The target is a DUF1311 domain-containing protein from Acinetobacter.

Target sequence: MKKILLLVVASTFGAGAWASPYDSNSFGAMPHKDIMRINVDNCNIEANATGNKTSAEECINNQKIAFEKLLIIYNDHAITAPSWSLCVGEAKTRHSYDYVVMYACMKVVKDICKEKPDGQWENPNLCIRSMQSGAWLNNPKIYQPYKKQ

Starting binder sequence: MLSFAIRSVIFFIFMFRLFLKRKGIPLSPEEQKEFEEIFAEFKELDDRDEEDEDSERYQELLARFRELVRRVAFPYLDDDDDDDDDFFLRRR

Predicted starting complex, target first:
């Protein structure tokens, strides 16, 4: 098969084919420009709804800062890390991805789970991977705060 | 099921609060109340085993939780992340 066919395949779908550093399953295959457009709208809505607990300008700036930090992680091939897969899910909104939530999630997982360079966690008992598999149901001491009161 | 997504959010709330405690980030009494109210409402949704993840209540609750996370996390996003350098181990 010729290399021209690979280029044609890369361009034939049109939707989400713009090679964003956050394309594919790692970030939901959505271009950064589209994510930020929606996030700006959400920042404005939120500032109004909360009486400027965080101004729209601060909210937007925080999204930009978070994106820059996430781009560093992405370019360092960290998207195969368990924290990346988990935090993409936590960051997903109805129509977008929240970069601040994404980055905050990754800092939380790294600190709590002690994620190593090879992707291993030193604190697997506290880490979300067990929860997603349902293992916390069989070992309730790991998830004491989740106990229904 | 839908309950899996709600339980994932509940667990993230737990981990995030543990992280804040470890970092010594003080929550105002209002912020503590916001976290408790949000957690209780997610717990109520989980207990009811409601069918619809697109309910306005669930989406509104998610938005409230995420706004709180963003607001509390801001100091760490505005700081350098040198304390987390081993996070990627790509440093020179």
């Amino acid at each position: 098969m010729k290399k021209i066919l690979l280029l044609v395949v890369a361009s034939t779908f049109g939707a989400g084919a713009w090679a964003s550093p956050y394309d594919s399953n790692s970030f939901g295959a959505m271009p950064h420009k589209d994510i930020m457009r929606i996030n700006v709208d959400n920042c404005n809505i939120e500032a109004n709804a909360t009486g400027n607990k965080t101004s729209a300008e601060e909210c937007i700036n925080n999204q930009k800062i978070a994106f820059e930090k996430l781009l560093i992680i992405y370019n360092d091939h960290a998207i195969t890390a368990p924290s990346w897969s988990l935090c993409v899910g936590e960051a997903k909104t109805r129509h977008s991805y929240d970069y601040v939530v994404m980055y905050a999630c990754m800092k939380v997982v790294k600190d709590i789970c002690k994620e190593k360079p090879d992707g291993q966690w030193e604190n697997p008992n506290l880490c979300i991977r067990s929860m997603q598999s349902g293992a916390w149901l069989n070992n309730p001491k790991i998830y004491q705060p989740y106990k229904k009161q | 099921m839908l309950s899996f997504a709600i339980r994932s959010v509940i667990f993230f709330i737990f981990m995030f609060r543990l992280f804040l405690k470890r970092k010594g980030i003080p929550l105002s009494p209002e912020e503590q109340k916001e976290f408790e109210e949000i957690f209780a409402e997610f717990k109520e949704l989980d207990d009811r085993d409601e069918e619809d993840e697109d309910s306005e209540r669930y989406q509104e609750l998610l938005a409230r939780f995420r706004e709180l996370v963003r607001r509390v996390a801001f100091p760490y996003l505005d700081d350098d992340d040198d304390d987390d350098d081993d996070f990627f181990l790509r440093r020179r």

All structures and binding effects described here were predicted by computation, and none was measured.

## Candidate 1

The starting binder, the first baseline, received F4T, F14Q and R71K. F4 had packed against target Q132, R71 lay against the like-charged target K53, and F14 had no steady partner. Predicted affinity decreased. None of the replacements held a target contact, so lost packing may have contributed, though no single mutation could be blamed.

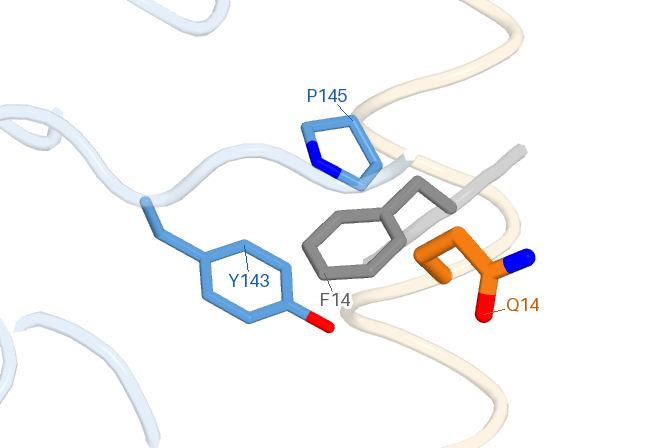
Binder F14Q with target Y143 and P145, showing the old side chain in gray, the new one in orange and target residues in blue. The close-ups each come from a single predicted structure, whose polar contacts are dashed; the text goes by what most predictions agree on, which may be fewer bonds.

## Candidate 2

F12R came with L89I and R90Y. Binder F12 had packed on target E90 and C105, while the other two lacked stable contacts. The predicted effect was strongly negative, and no reliable binding pose emerged. Arginine might seem a match for the target's glutamate, but this site probably needed a nonpolar ring.

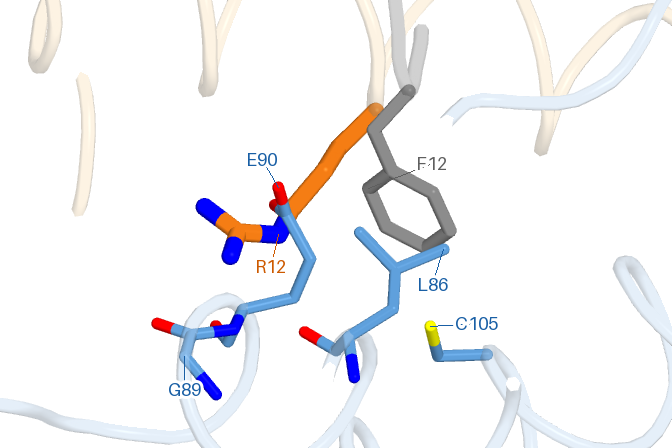
Binder F12R, overlaid on the baseline pose, with target L86, G89, E90 and C105.

## Candidate 3

V9I enlarged a valine that only grazed target E90. This candidate was predicted to bind more weakly. Isoleucine made no better contact, and the binder shifted, losing interactions with target Q132, Y143 and K53 while F12 gained target A104. The extra methyl group may have disturbed how the first helix sat.

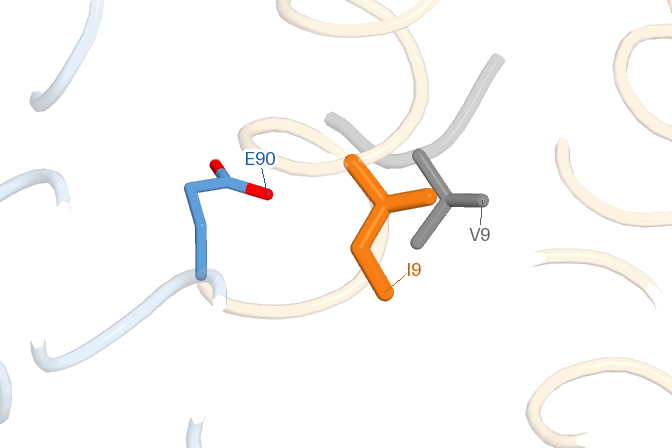
Binder V9I beside target E90.

## Candidate 4

R7N, R71S and F88L were combined. R7 had brushed target M131, W136 and L137, R71 lay on target K53, and F88 packed on target I73. Predicted affinity decreased sharply. In a shifted pose, N7 met target G134, S71 had no partner, and L88 only skimmed target A78 and K110. Shortening all three side chains probably cost useful packing.

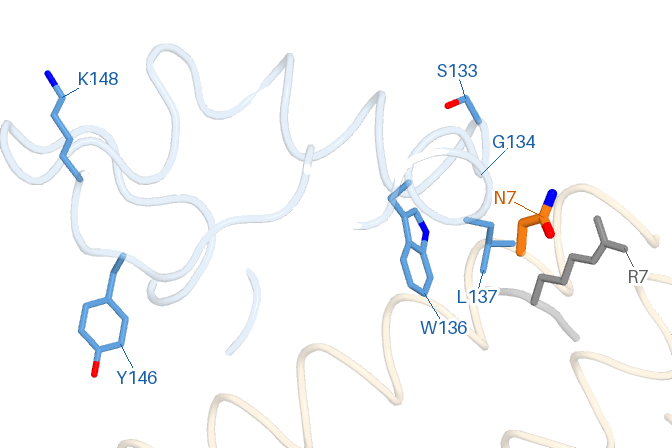
Binder R7N with target S133, G134, W136 and L137 among its neighbors.

## Candidate 5

F11S, M15A and F87D replaced three large hydrophobic residues. On the target, F11 had covered C127, M131 and Y143; M15 touched V108, V109 and I112; and F87 touched I73, M106 and K110. The combination was predicted to improve binding and became the baseline.

The binder repositioned, with S11 hydrogen bonding to target W136 and the backbone of target M131, and A15 packing on both residues. Binder F14 and F39 reached target L137 and Y146, respectively, while D87 had no steady contact. Smaller side chains plausibly let the first helix settle against the tryptophan, although no mutation was tested alone.

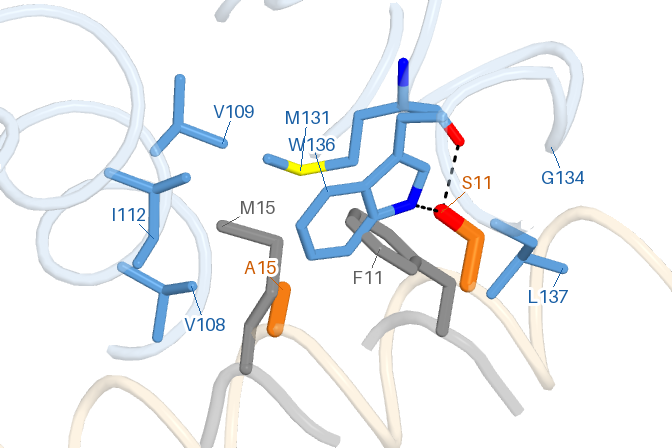
Binder F11S and M15A with target residues including V108, I112, M131, W136 and L137.

## Candidate 6

R7S and E67F accompanied R70E. R7 had lightly touched target S133, G134 and L137, and E67 grazed target E46. R70 packed on target V100 and formed a salt bridge with target D98. The changes were expected to reduce affinity greatly. F67 packed on target E46, but S7 lost contact, E70 kept only the valine, and binder S11 lost its hydrogen bonds as the pose moved. Reversing the charge beside an aspartate was the likeliest cause.

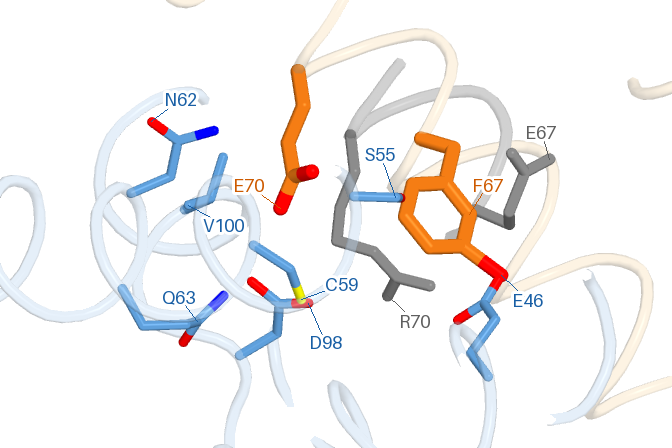
Binder R70E and E67F with target residues including E46, D98 and V100.

## Candidate 7

This candidate carried R7I, R22E and D47P. R7 had skimmed the target around G134, R22 formed a salt bridge with target D111, and D47 had no regular partner. It was predicted to bind much more weakly. I7 remained peripheral, E22 scarcely reached target D111 and I112, and binder L18 left target I112. A new salt bridge from binder D80 to target K107 did not compensate. Charge repulsion was a plausible cause, though proline could also have disrupted the second helix.

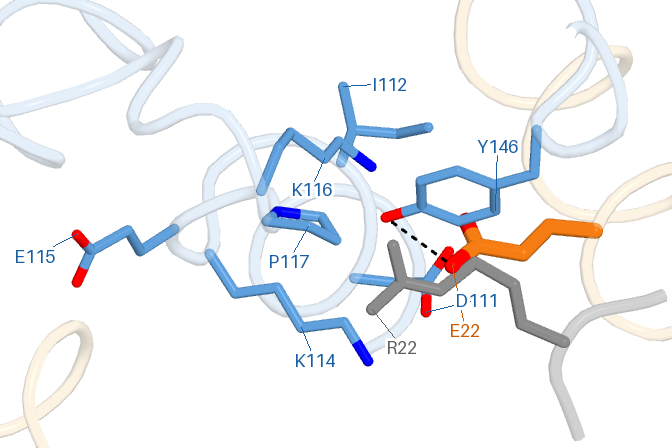
Binder R22E with target residues including D111, I112, K114 and E115.

## Candidate 8

A73K lengthened an alanine that just reached target A104. Predicted affinity was essentially unchanged, and the baseline stayed. The lysine found no steady partner, perhaps because its charge favored solvent over that nonpolar spot.

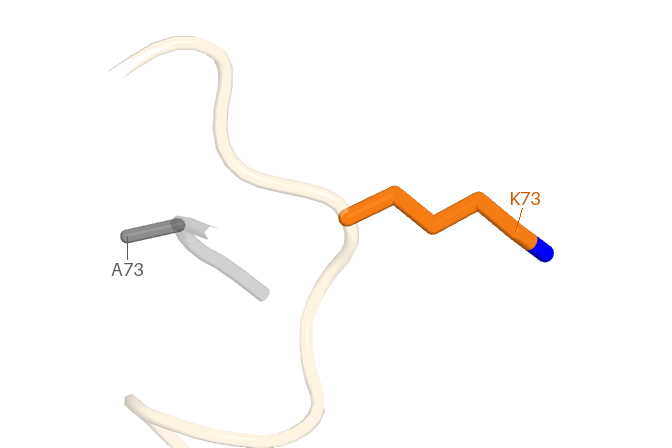
Binder A73K, with the old binder overlaid on the new pose and no target residue near enough to draw.

## Candidate 9

L2Y altered an N-terminal residue with no persistent target contact. The predicted effect was positive, and the tyrosine was carried forward. Y2 made no steady contact either. Elsewhere, binder S8, S11 and E67 gained packing on target Q132, M131 and E46, respectively, while S11 lost its hydrogen bonds. These changes did not clearly explain the gain.

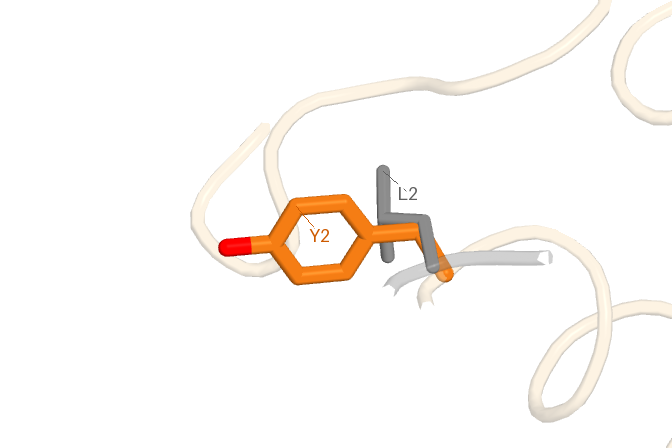
Binder L2Y, with no target residue close enough to show.

## Candidate 10

F12V, L77K and R90H came together. F12 had rested on target E90, C105 and V108, and L77 on target V100 and Y103; binder R90 had no steady contact. The mutations were predicted to impair binding severely, leaving no dependable pose. Shrinking one hydrophobic anchor and charging another probably weakened both patches. As in candidate 2, the change at binder position 12 was not isolated.

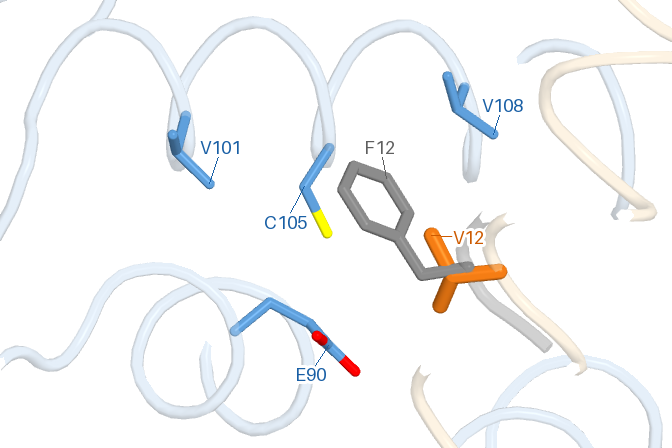
Binder F12V, overlaid on the baseline pose, with target E90, V101, C105 and V108.

## Candidate 11

R7L, R66Q and D82W replaced three charged residues. R7 now packed on target L137 and hydrogen bonded to target N138. R66 bonded to the backbone of target E90 and K92 and packed on target T93 and V101. D82 had a hydrogen bond to target Y103 and a salt bridge to target K107. Predicted affinity decreased steeply, and the binder could not be placed with confidence. Disturbing several polar attachments together may have been too much.

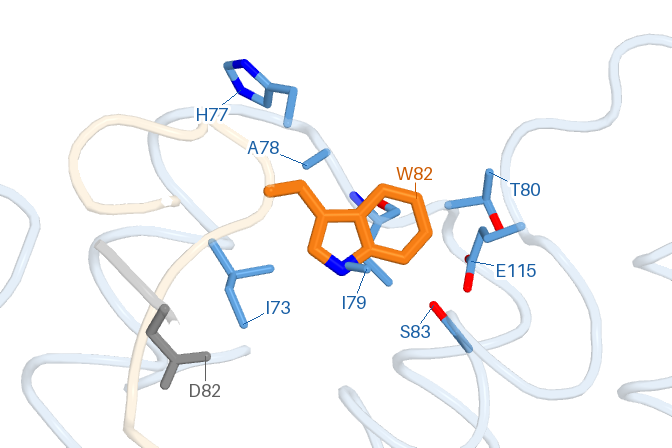
Binder D82W, overlaid on the baseline pose, with target residues including I73, H77, A78 and T80.

## Candidate 12

S3H, R66H and A73M were introduced. S3 had no steady partner, R66 held the target backbone at E90 and K92, and A73 grazed target A104. This set was expected to enhance affinity and became the baseline.

The pose shifted, and H66 kept the backbone bond to target E90 while packing on target A91 and V101. M73 packed on target A104, and H3 had no lasting contact. Histidine may have offered a compact hydrogen bond donor, and methionine the nonpolar reach that lysine had not supplied, but their contributions were not separated.

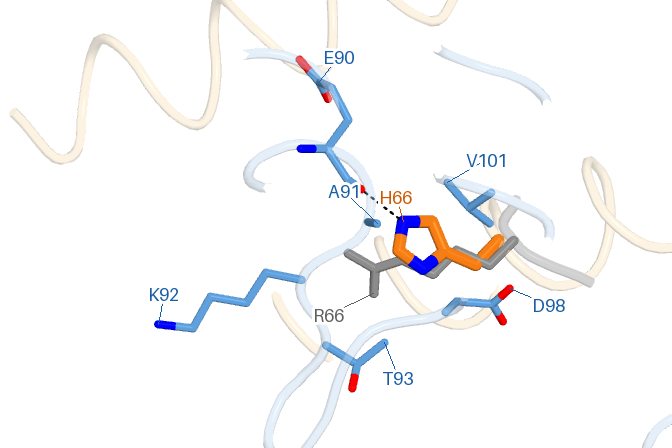
Binder R66H with target E90, A91, K92, T93, D98 and V101.

## Candidate 13

F16L replaced a ring that packed on target V108. The predicted effect was neutral, so the phenylalanine stayed. Leucine made only marginal contact with the valine, suggesting that close packing here mattered little.

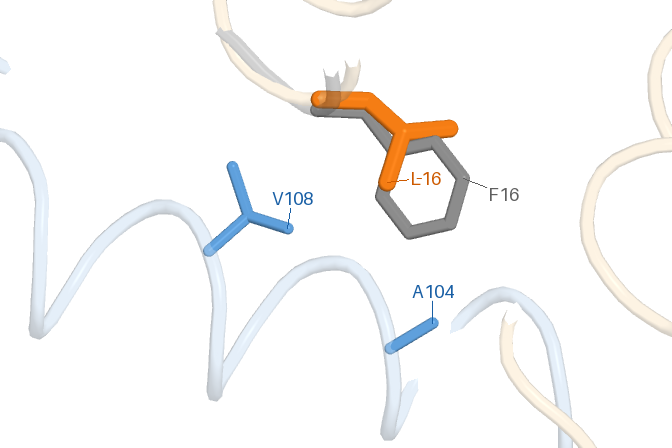
Binder F16L with target A104 and V108.

## Candidate 14

F74N changed a residue lying against target E58 and N62. The candidate was predicted to bind about as tightly as the baseline and was not adopted. Asparagine kept the contact with target N62, and this polar surface apparently did not require a ring.

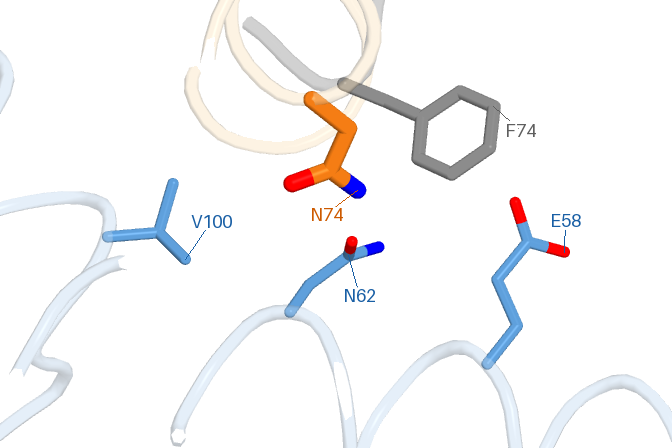
Binder F74N with target E58, N62 and V100.

## Candidate 15

F16A joined H66Q and R70E. F16 had touched target V108, H66 bonded to the backbone of target E90, and R70 formed salt bridges with target E46 and D98. The predicted effect was heavily negative, with no credible pose. A glutamate facing those acids probably repelled them, consistent with candidate 6, though the other mutations may have contributed.

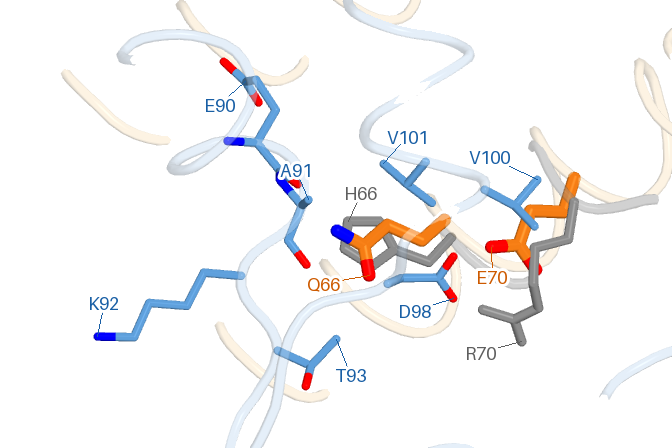
Binder H66Q and R70E, overlaid on the baseline pose, with target residues including E90, D98, V100 and V101.

## Candidate 16

The mutations were E56W, E67Y and F74Y. E56 had formed a salt bridge with target R94, E67 sat near the like-charged target E46, and F74 lay on target E58 and N62. Predicted affinity barely moved, and the baseline was retained. W56 had no steady contact, while Y67 packed on target E46 and T50, and Y74 on target T54, N62 and V100. Binder R71 gained hydrogen bonds to target K53 and T54. These gains may have offset the lost salt bridge.

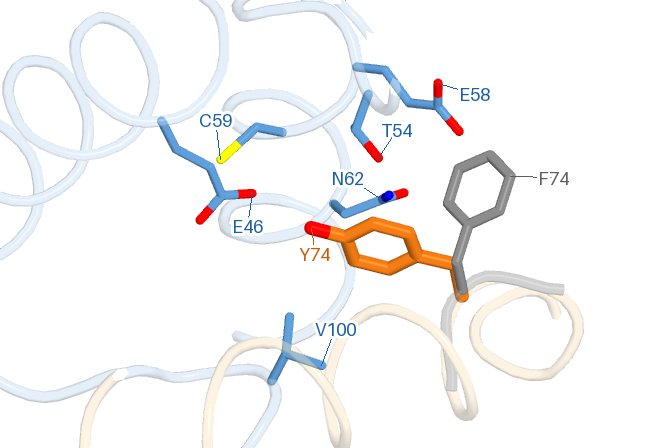
Binder F74Y with target residues including T54, E58, N62 and V100.

## What the predictions favored

The best design was candidate 12, carrying L2Y, S3H, F11S, M15A, R66H, A73M and F87D. Its interface was modelled confidently, and it was predicted to bind far more tightly than the start.

Final sequence: MYHFAIRSVISFIFAFRLFLKRKGIPLSPEEQKEFEEIFAEFKELDDRDEEDEDSERYQELLARFHELVRRVMFPYLDDDDDDDDDDFLRRR

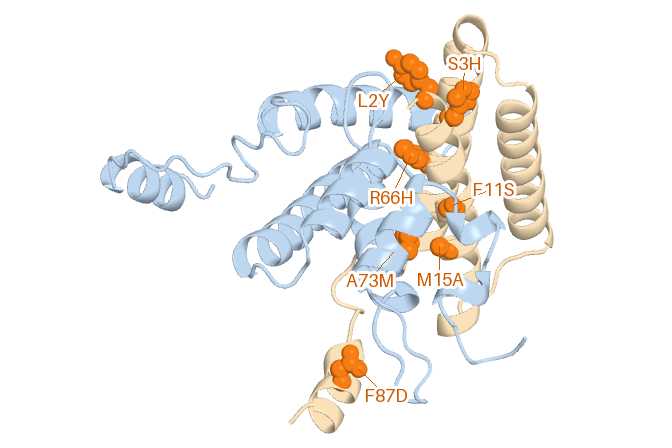
The final complex, with the target pale blue, the binder pale orange and side chains that differ from the start as orange spheres.

The binder's first and third helices carried the interface. On the first, the predictions favored small residues at 11 and 15 against target M131 and W136, aromatic F12 and F19 around target V108, and positive R22 and K23 facing target D111. On the third, they favored a hydrogen bond donor at 66 for the backbone of target E90, with histidine or arginine serving, and arginine at 70 for target E46 and D98. Nonpolar M73 and the following loop's L77 covered target A104, V100 and Y103. Binder positions 16 and 74 tolerated some change, and tyrosine helped at 2 for unclear reasons.

The predictions argued against glutamate at binder positions 22 or 70, glutamine at 66, lysine at 77, and replacing F12 or R7, although all these warnings came from combined mutations. V9I was unfavorable on its own, so even a modest increase in bulk at the edge of this interface could lower predicted affinity.